Varying a minibinder against Biotrophy-associated secreted protein 2

The target was Biotrophy-associated secreted protein 2: MVRVSTFAAILAMALSVTANVTPNDAGAKNVGTGNGQQFITGGCVNGTDCQSRCCAGNGENKGVCSNEVAANQNGKTGCGFEDPNKAQTVKEAKEQVKKQGF

The starting binder was: MIKQYKKRFKNIMKQMKKAGLSKKSIKIAAKDFKFVVKLAKKAKSPKAAASLLEPFLMEAQAIIDIENQ

Co-folded model of the target and the binder:
């Protein structure tokens, strides 16, 4: 149990570590605009932000713009995400713009 | 370092063609990649630049993997 489980656990963690995506900070200025300018991997409050029209939840109440085909990959929960705290998410995105300088 | 990411993306575009993605889809991906590269050049460190580019390449690879099912 101990020896085999240890190696199996390490391999399983390596296979599953490609986990949850986080909103790409490069897109922080495009969060919550509703103008369809957000690229794939950028953050979104709903699909109106996204060029793809697909805002996928990441399993942690954050949205990332996704290609429809891959919207369930890498921990994403499919299109149609609506951020439950849009105003706060936009505020945090603006703070990220200030922090990173773009 | 950005040169390495550009080479990786060129290879990704070849894979997109082989997987049967439309020319329109590939053109959109290329446009988005150029935008992220532009922002990565403004990043304060190589690590910050990588944090912008790696997620984009990972998503592009996921699209290829789905199409190759």
């Amino acid at each position: 149990m101990v020896r085999v489980s240890t190696f199996a656990a390490i391999l399983a963690m390596a296979l599953s570590v490609t986990a949850n995506v986080t909103p790409n900070d490069a897109g922080a200025k495009n969060v919550g605009t509703g103008n369809g300018q957000q690229f794939i991997t950028g953050g979104c409050v709903n699909g109106t932000d996204c060029q793809s029209r697909c805002c996928a939840g990441n399993g942690e109440n954050k949205g990332v713009c996704s290609n429809e085909v891959a919207a369930n990959q890498n921990g994403k929960t499919g299109c149609g995400f609506e951020d439950p705290n849009k105003a706060q998410t936009v505020k945090e995105a603006k703070e990220q713009v200030k922090k990173q300088g773009f | 370092m950005i040169k390495q990411y550009k080479k990786r993306f060129k290879n990704i575009m070849k894979q997109m063609k082989k997987a049967g993605l439309s020319k329109k889809s590939i053109k959109i991906a290329a446009k988005d990649f150029k935008f992220v590269v532009k922002l990565a050049k403004k990043a304060k460190s190589p690590k910050a630049a990588a944090s912008l580019l790696e997620p984009f390449l990972m998503e592009a690879q996921a699209i290829i993997d789905i199409e190759n099912q």

All structures and binding outcomes here were computed predictions, with no experiments behind them.

The first step made four substitutions in the binder's third helix: Leu52Lys, Ile63Asp, Ile64Val and Ile66Asn. In simulations, this variant bound less favorably than the starting design. Neither could be placed reliably on the target, so no contacts explained the difference. The start remained the current lead.

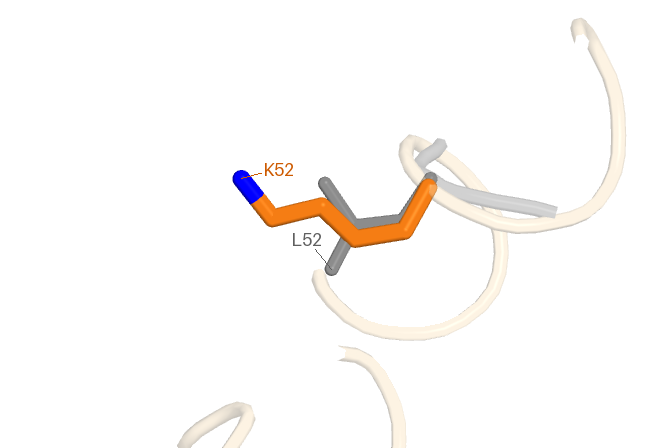
Leu52Lys, with the old binder laid onto the new pose, the old side chain gray and the new one orange; target residues, blue elsewhere, are too distant to appear. Each close-up shows one of several predicted models, with close polar atoms joined by dashes; a bond that most other predictions lack is treated as absent in the text.

With Leu52Val alone, predicted binding stayed about where it was. Shortening this hydrophobic side chain still left the binder without a clear position, and the substitution was not kept.

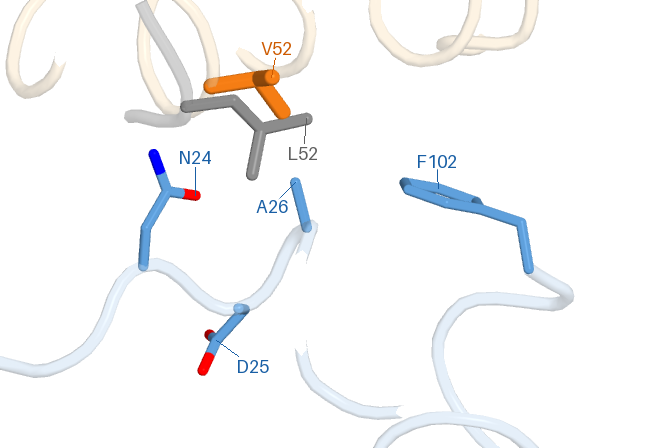
Leu52Val beside target Asn24, Asp25, Ala26 and Phe102.

When Asp32Leu, Phe35Leu, Ala43Val and Phe56Gln were applied, computed binding went down. The binder gave up a charge and two aromatic rings, but its placement remained too uncertain to trace the decline to any contact.

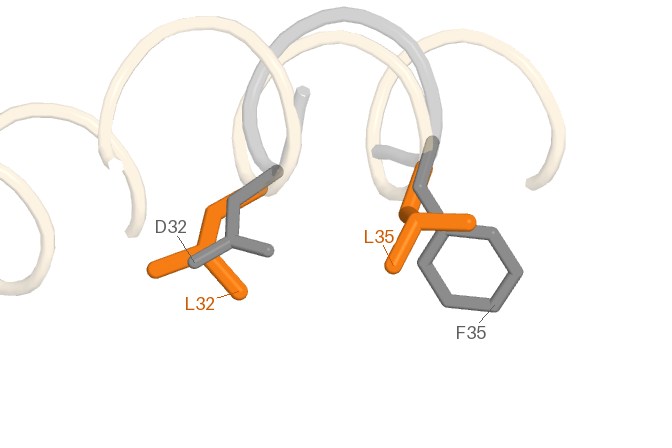
Asp32Leu and Phe35Leu, with the old binder laid onto the new pose and no target residue nearby.

The next step combined Lys24Arg, Ala48Lys, Leu52Val and Ala62Asn, and the variant was predicted to bind far more favorably than the start. A defined interface appeared. Binder Arg24 hydrogen-bonded to the backbone of target Ser52, while binder Val52 rested against target Ala26 and Phe102 and made a backbone hydrogen bond to target Asn24. Binder Asn62 only grazed target Ala70 and Asn74, and Lys48 had no consistent partner. Leu52Val had been insufficient alone, so the credit belonged to the combination, which became the current lead.

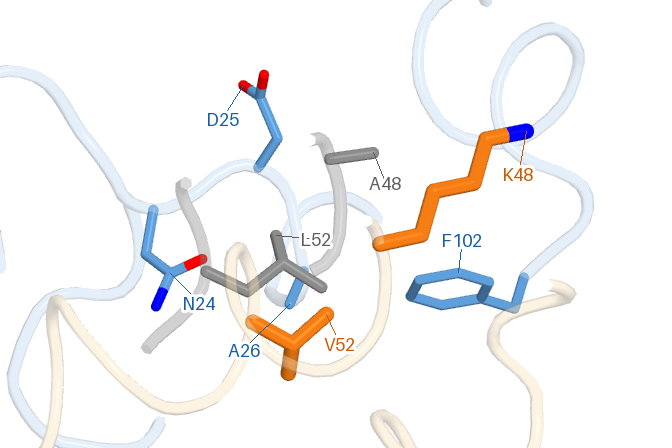
Leu52Val and Ala48Lys with target Asn24, Asp25, Ala26 and Phe102.

As for Val52Leu with Ile63Asp, modelled binding got much worse. Binder Val52 had lain against target Ala26 and Phe102, and binder Ile63 against target Asn67, but now the complex lost its definition. Extra bulk at one position or a charge at the other could have been responsible.

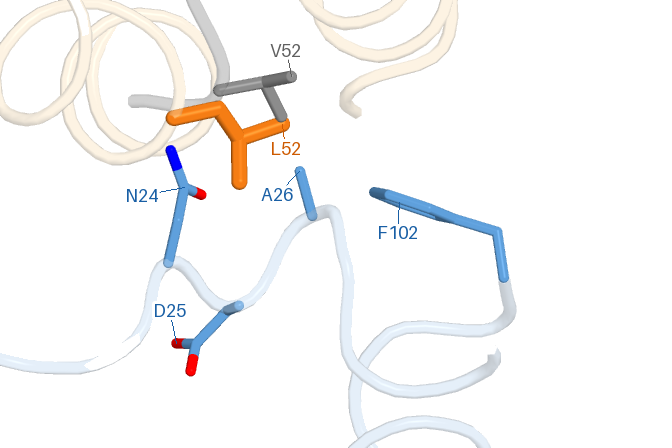
Val52Leu near target Asn24, Asp25, Ala26 and Phe102.

Applying Ile64Val raised predicted binding. Neither side chain touched the target steadily, yet binder Phe35 gained packing against target Asn30 and Phe39, and binder Lys48 against target Phe102. The smaller residue may have helped indirectly by letting the helices settle differently. This variant became the current lead.

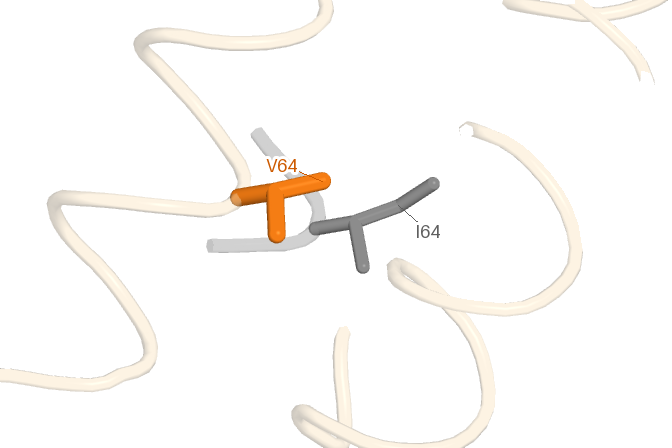
Ile64Val, with no target residue close enough to draw.

The variant carrying Ile28Leu and Lys31Ser bound far less favorably in simulations than the current lead. Both original side chains, on the second helix, had leaned on target Gln51, and afterward no dependable arrangement emerged. Reshaping one and shortening the other may have undermined that packing.

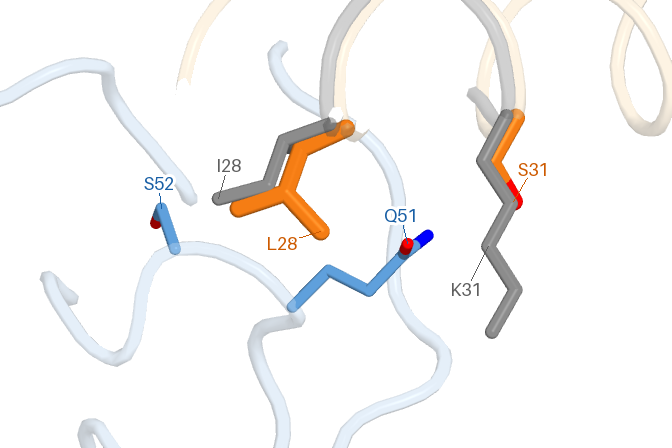
Ile28Leu and Lys31Ser laid onto the earlier design's pose, with target Gln51 and Ser52.

With Lys31Glu, Phe56Asn, Glu59Arg and Asn62Glu, predicted binding got much worse, and the binder's position became uncertain. Binder Phe56 had covered target Ile40, while binder Glu59 had touched target Thr41 and formed a salt bridge with target Lys76. Making a hydrophobic contact polar and putting a positive charge near that lysine were both plausible costs, though neither was isolated.

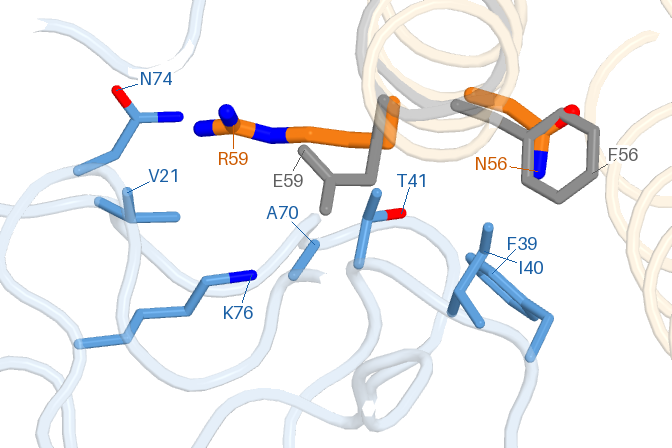
Glu59Arg and Phe56Asn laid onto the earlier design's pose, with target residues including Ile40, Thr41 and Lys76.

When Leu39Val and Ile66Gly were introduced, computed binding fell sharply. Binder Leu39 had nestled against target Ala26, Phe39 and Phe102, and binder Ile66 against target Ala70 and Gln73. The variant had no reliable placement, perhaps because both substitutions removed packing surface and glycine also tends to destabilize helices.

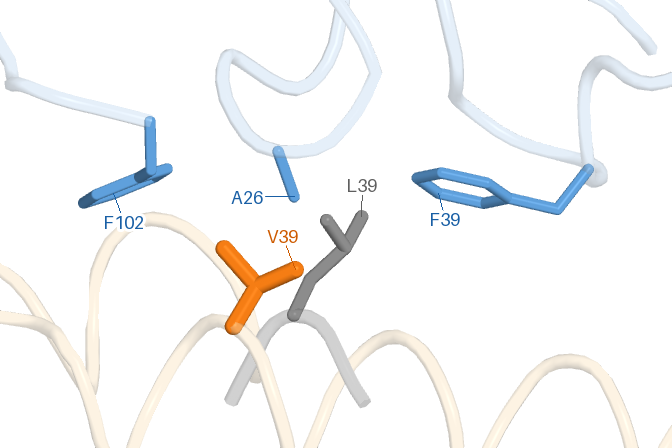
Leu39Val among target Ala26, Phe39 and Phe102.

The Leu39Asp variant was modelled to bind less favorably than the current lead. The aspartate still touched target Ala26 and Phe102 and gained a salt bridge with target Lys29, but lost target Phe39. Elsewhere, new contacts included those from binder Lys48 to target Asp25 and Gln100, while binder Arg24 and Ser25 lost their hydrogen bonds to the target. The added charge pairing apparently could not make up for the losses.

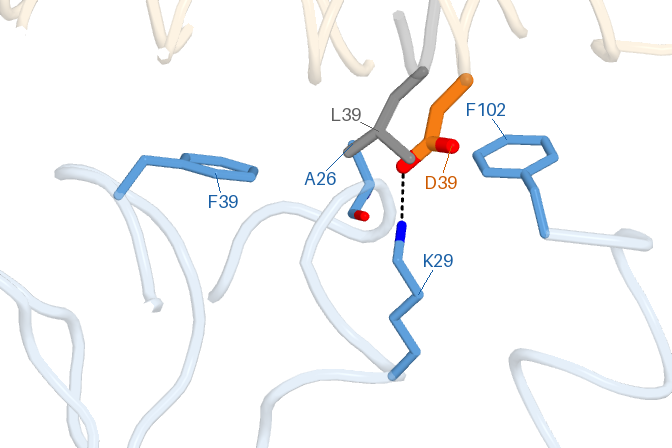
Leu39Asp with target Ala26, Lys29, Phe39 and Phe102.

For the step combining Lys31Leu, Asp32Leu, Leu39Val and Ile66Tyr, predicted binding got far worse. Binder Asp32 had lain against target Phe39 and hydrogen-bonded to the target's Gln51 and Ile40 backbone, bonds that a leucine side chain cannot make. The binder adopted a different pose, with its Leu32 on target Ala14 and Leu15 and its Val39 on target Phe7. Its greasier face may have favored that other surface.

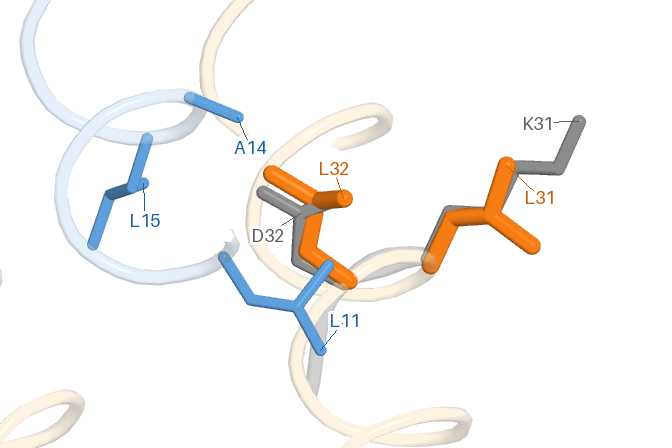
Asp32Leu and Lys31Leu, with the old binder laid onto the new pose, near target Leu11, Ala14 and Leu15.

Applying Arg24Asp, Phe56Val, Asp65Asn and Glu67Asp sent computed binding steeply down and left the complex poorly defined. Binder Asp65 and Glu67 had made little or no contact. The likelier causes were losing the arginine's hydrogen bond to target Ser52 or the aromatic ring against target Ile40.

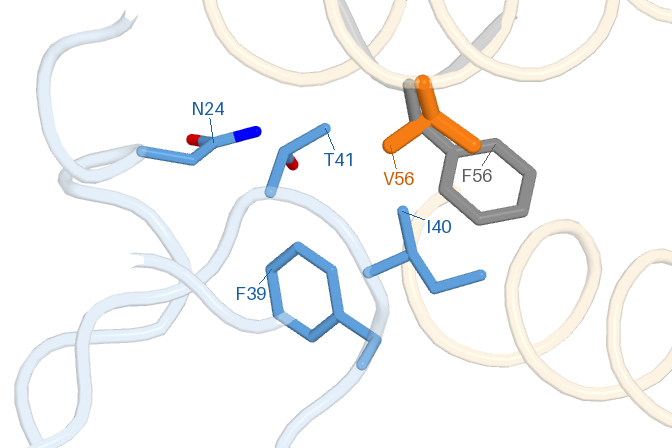
Phe56Val with target Asn24, Phe39, Ile40 and Thr41.

In simulations, the variant with Leu39Ile alone bound far less favorably than the current lead. Isoleucine met the same target residues, Ala26, Phe39 and Phe102, but binder Lys42 and Lys48 both came away from target Phe102. Isoleucine branches closer to the backbone than leucine, which may have disturbed the local fit. That reading also suited the milder decline with aspartate, which branches where leucine does.

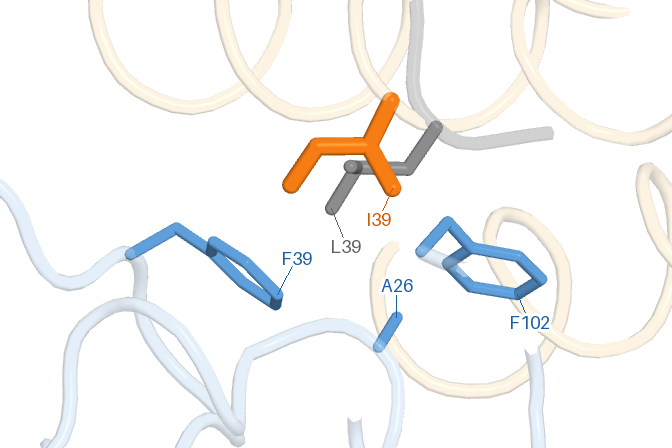
Leu39Ile beside target Ala26, Phe39 and Phe102.

When it came to Lys31Tyr with Ala60Leu, predicted binding got better. The tyrosine preserved the lysine's packing against target Gln51 and added a hydrogen bond to target Gln37. Binder Ala60 had just brushed target Ile40, whereas Leu60 made no lasting contact. Tyrosine's ring and hydroxyl offered the more visible explanation, but the substitutions were not tested separately. Both were carried into the current lead.

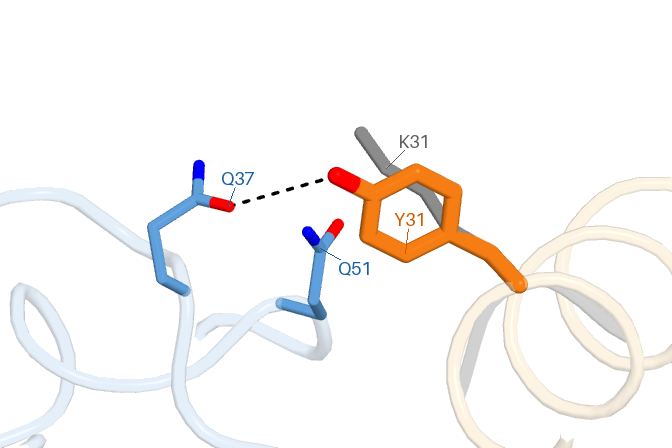
Lys31Tyr with target Gln37 and Gln51.

Once Tyr31Lys, Phe35Trp, Leu39Ile and Pro46Lys were applied, modelled binding went down a long way. Binder Trp35 reached target Asn30 as well as Phe39, and binder position 46 stayed out of the interface. However, the hydrogen bond to target Gln37 disappeared, and binder Lys42 left target Phe102, as it had with Leu39Ile alone.

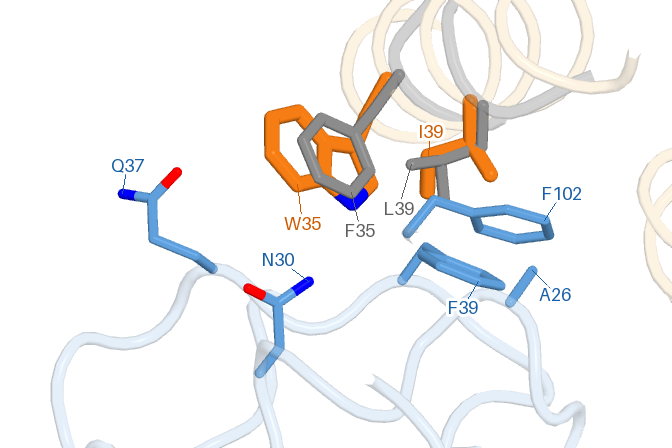
Leu39Ile and Phe35Trp with target Ala26, Asn30, Gln37, Phe39 and Phe102.

The variant pairing Ile28Thr with Leu39Ile was predicted to bind far less favorably than the current lead. Both positions kept their partners, yet binder Lys42 again lost touch with target Phe102. The pattern suggested Leu39Ile as the cause, although the more polar threonine could have contributed.

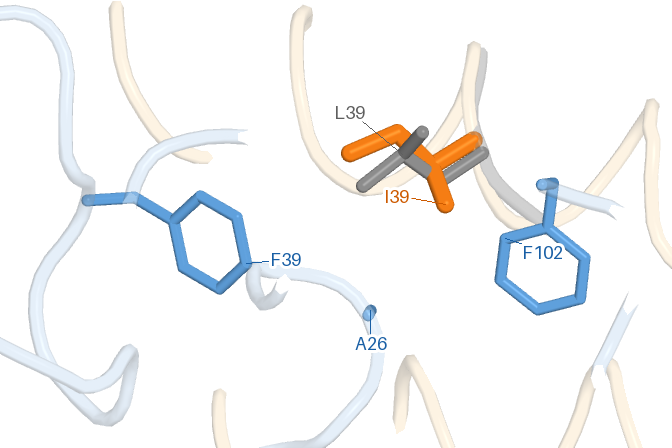
Leu39Ile near target Ala26, Phe39 and Phe102.

The best design overall came from the Lys31Tyr and Ala60Leu step and also carried Lys24Arg, Ala48Lys, Leu52Val, Ala62Asn and Ile64Val. It had a confidently modelled interface and far better predicted binding than the start.

Its sequence was: MIKQYKKRFKNIMKQMKKAGLSKRSIKIAAYDFKFVVKLAKKAKSPKKAASVLEPFLMELQNIVDIENQ

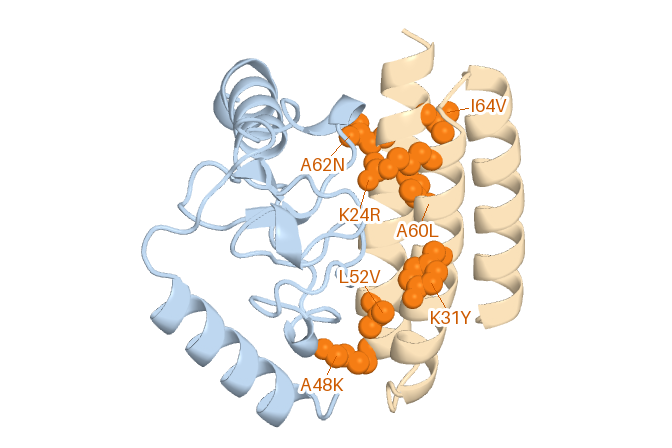
The whole final complex, with the target pale blue, the binder pale orange and side chains that differ from the start as orange spheres.

The predictions favored a binder whose second and third helices covered the target's hydrophobic Ala26, Phe39, Ile40 and Phe102. Binder Phe35, Val36, Leu39, Val52 and Phe56 supplied that surface, with the clearest evidence for leucine at 39, while the long side chains of binder Lys42 and Lys48 lay against target Phe102. Farther out, binder Ile28 met target Gln51, and binder Ile63 and Ile66 covered target Asn67, Val69, Ala70 and Gln73.

Around that packing, the favored design placed matching polar groups: binder Ser25 at target Asn67, binder Tyr31 at target Gln37, binder Asp32 at the target's Ile40 backbone, and binder Glu59 at target Lys76. Away from the interface, valine was preferred to isoleucine at binder position 64. The predictions argued directly against isoleucine or aspartate at binder position 39. Less certainly, because those substitutions came in groups, they also favored keeping the binder's ring at 56, its acids at 32 and 59, and its isoleucines at 28, 63 and 66.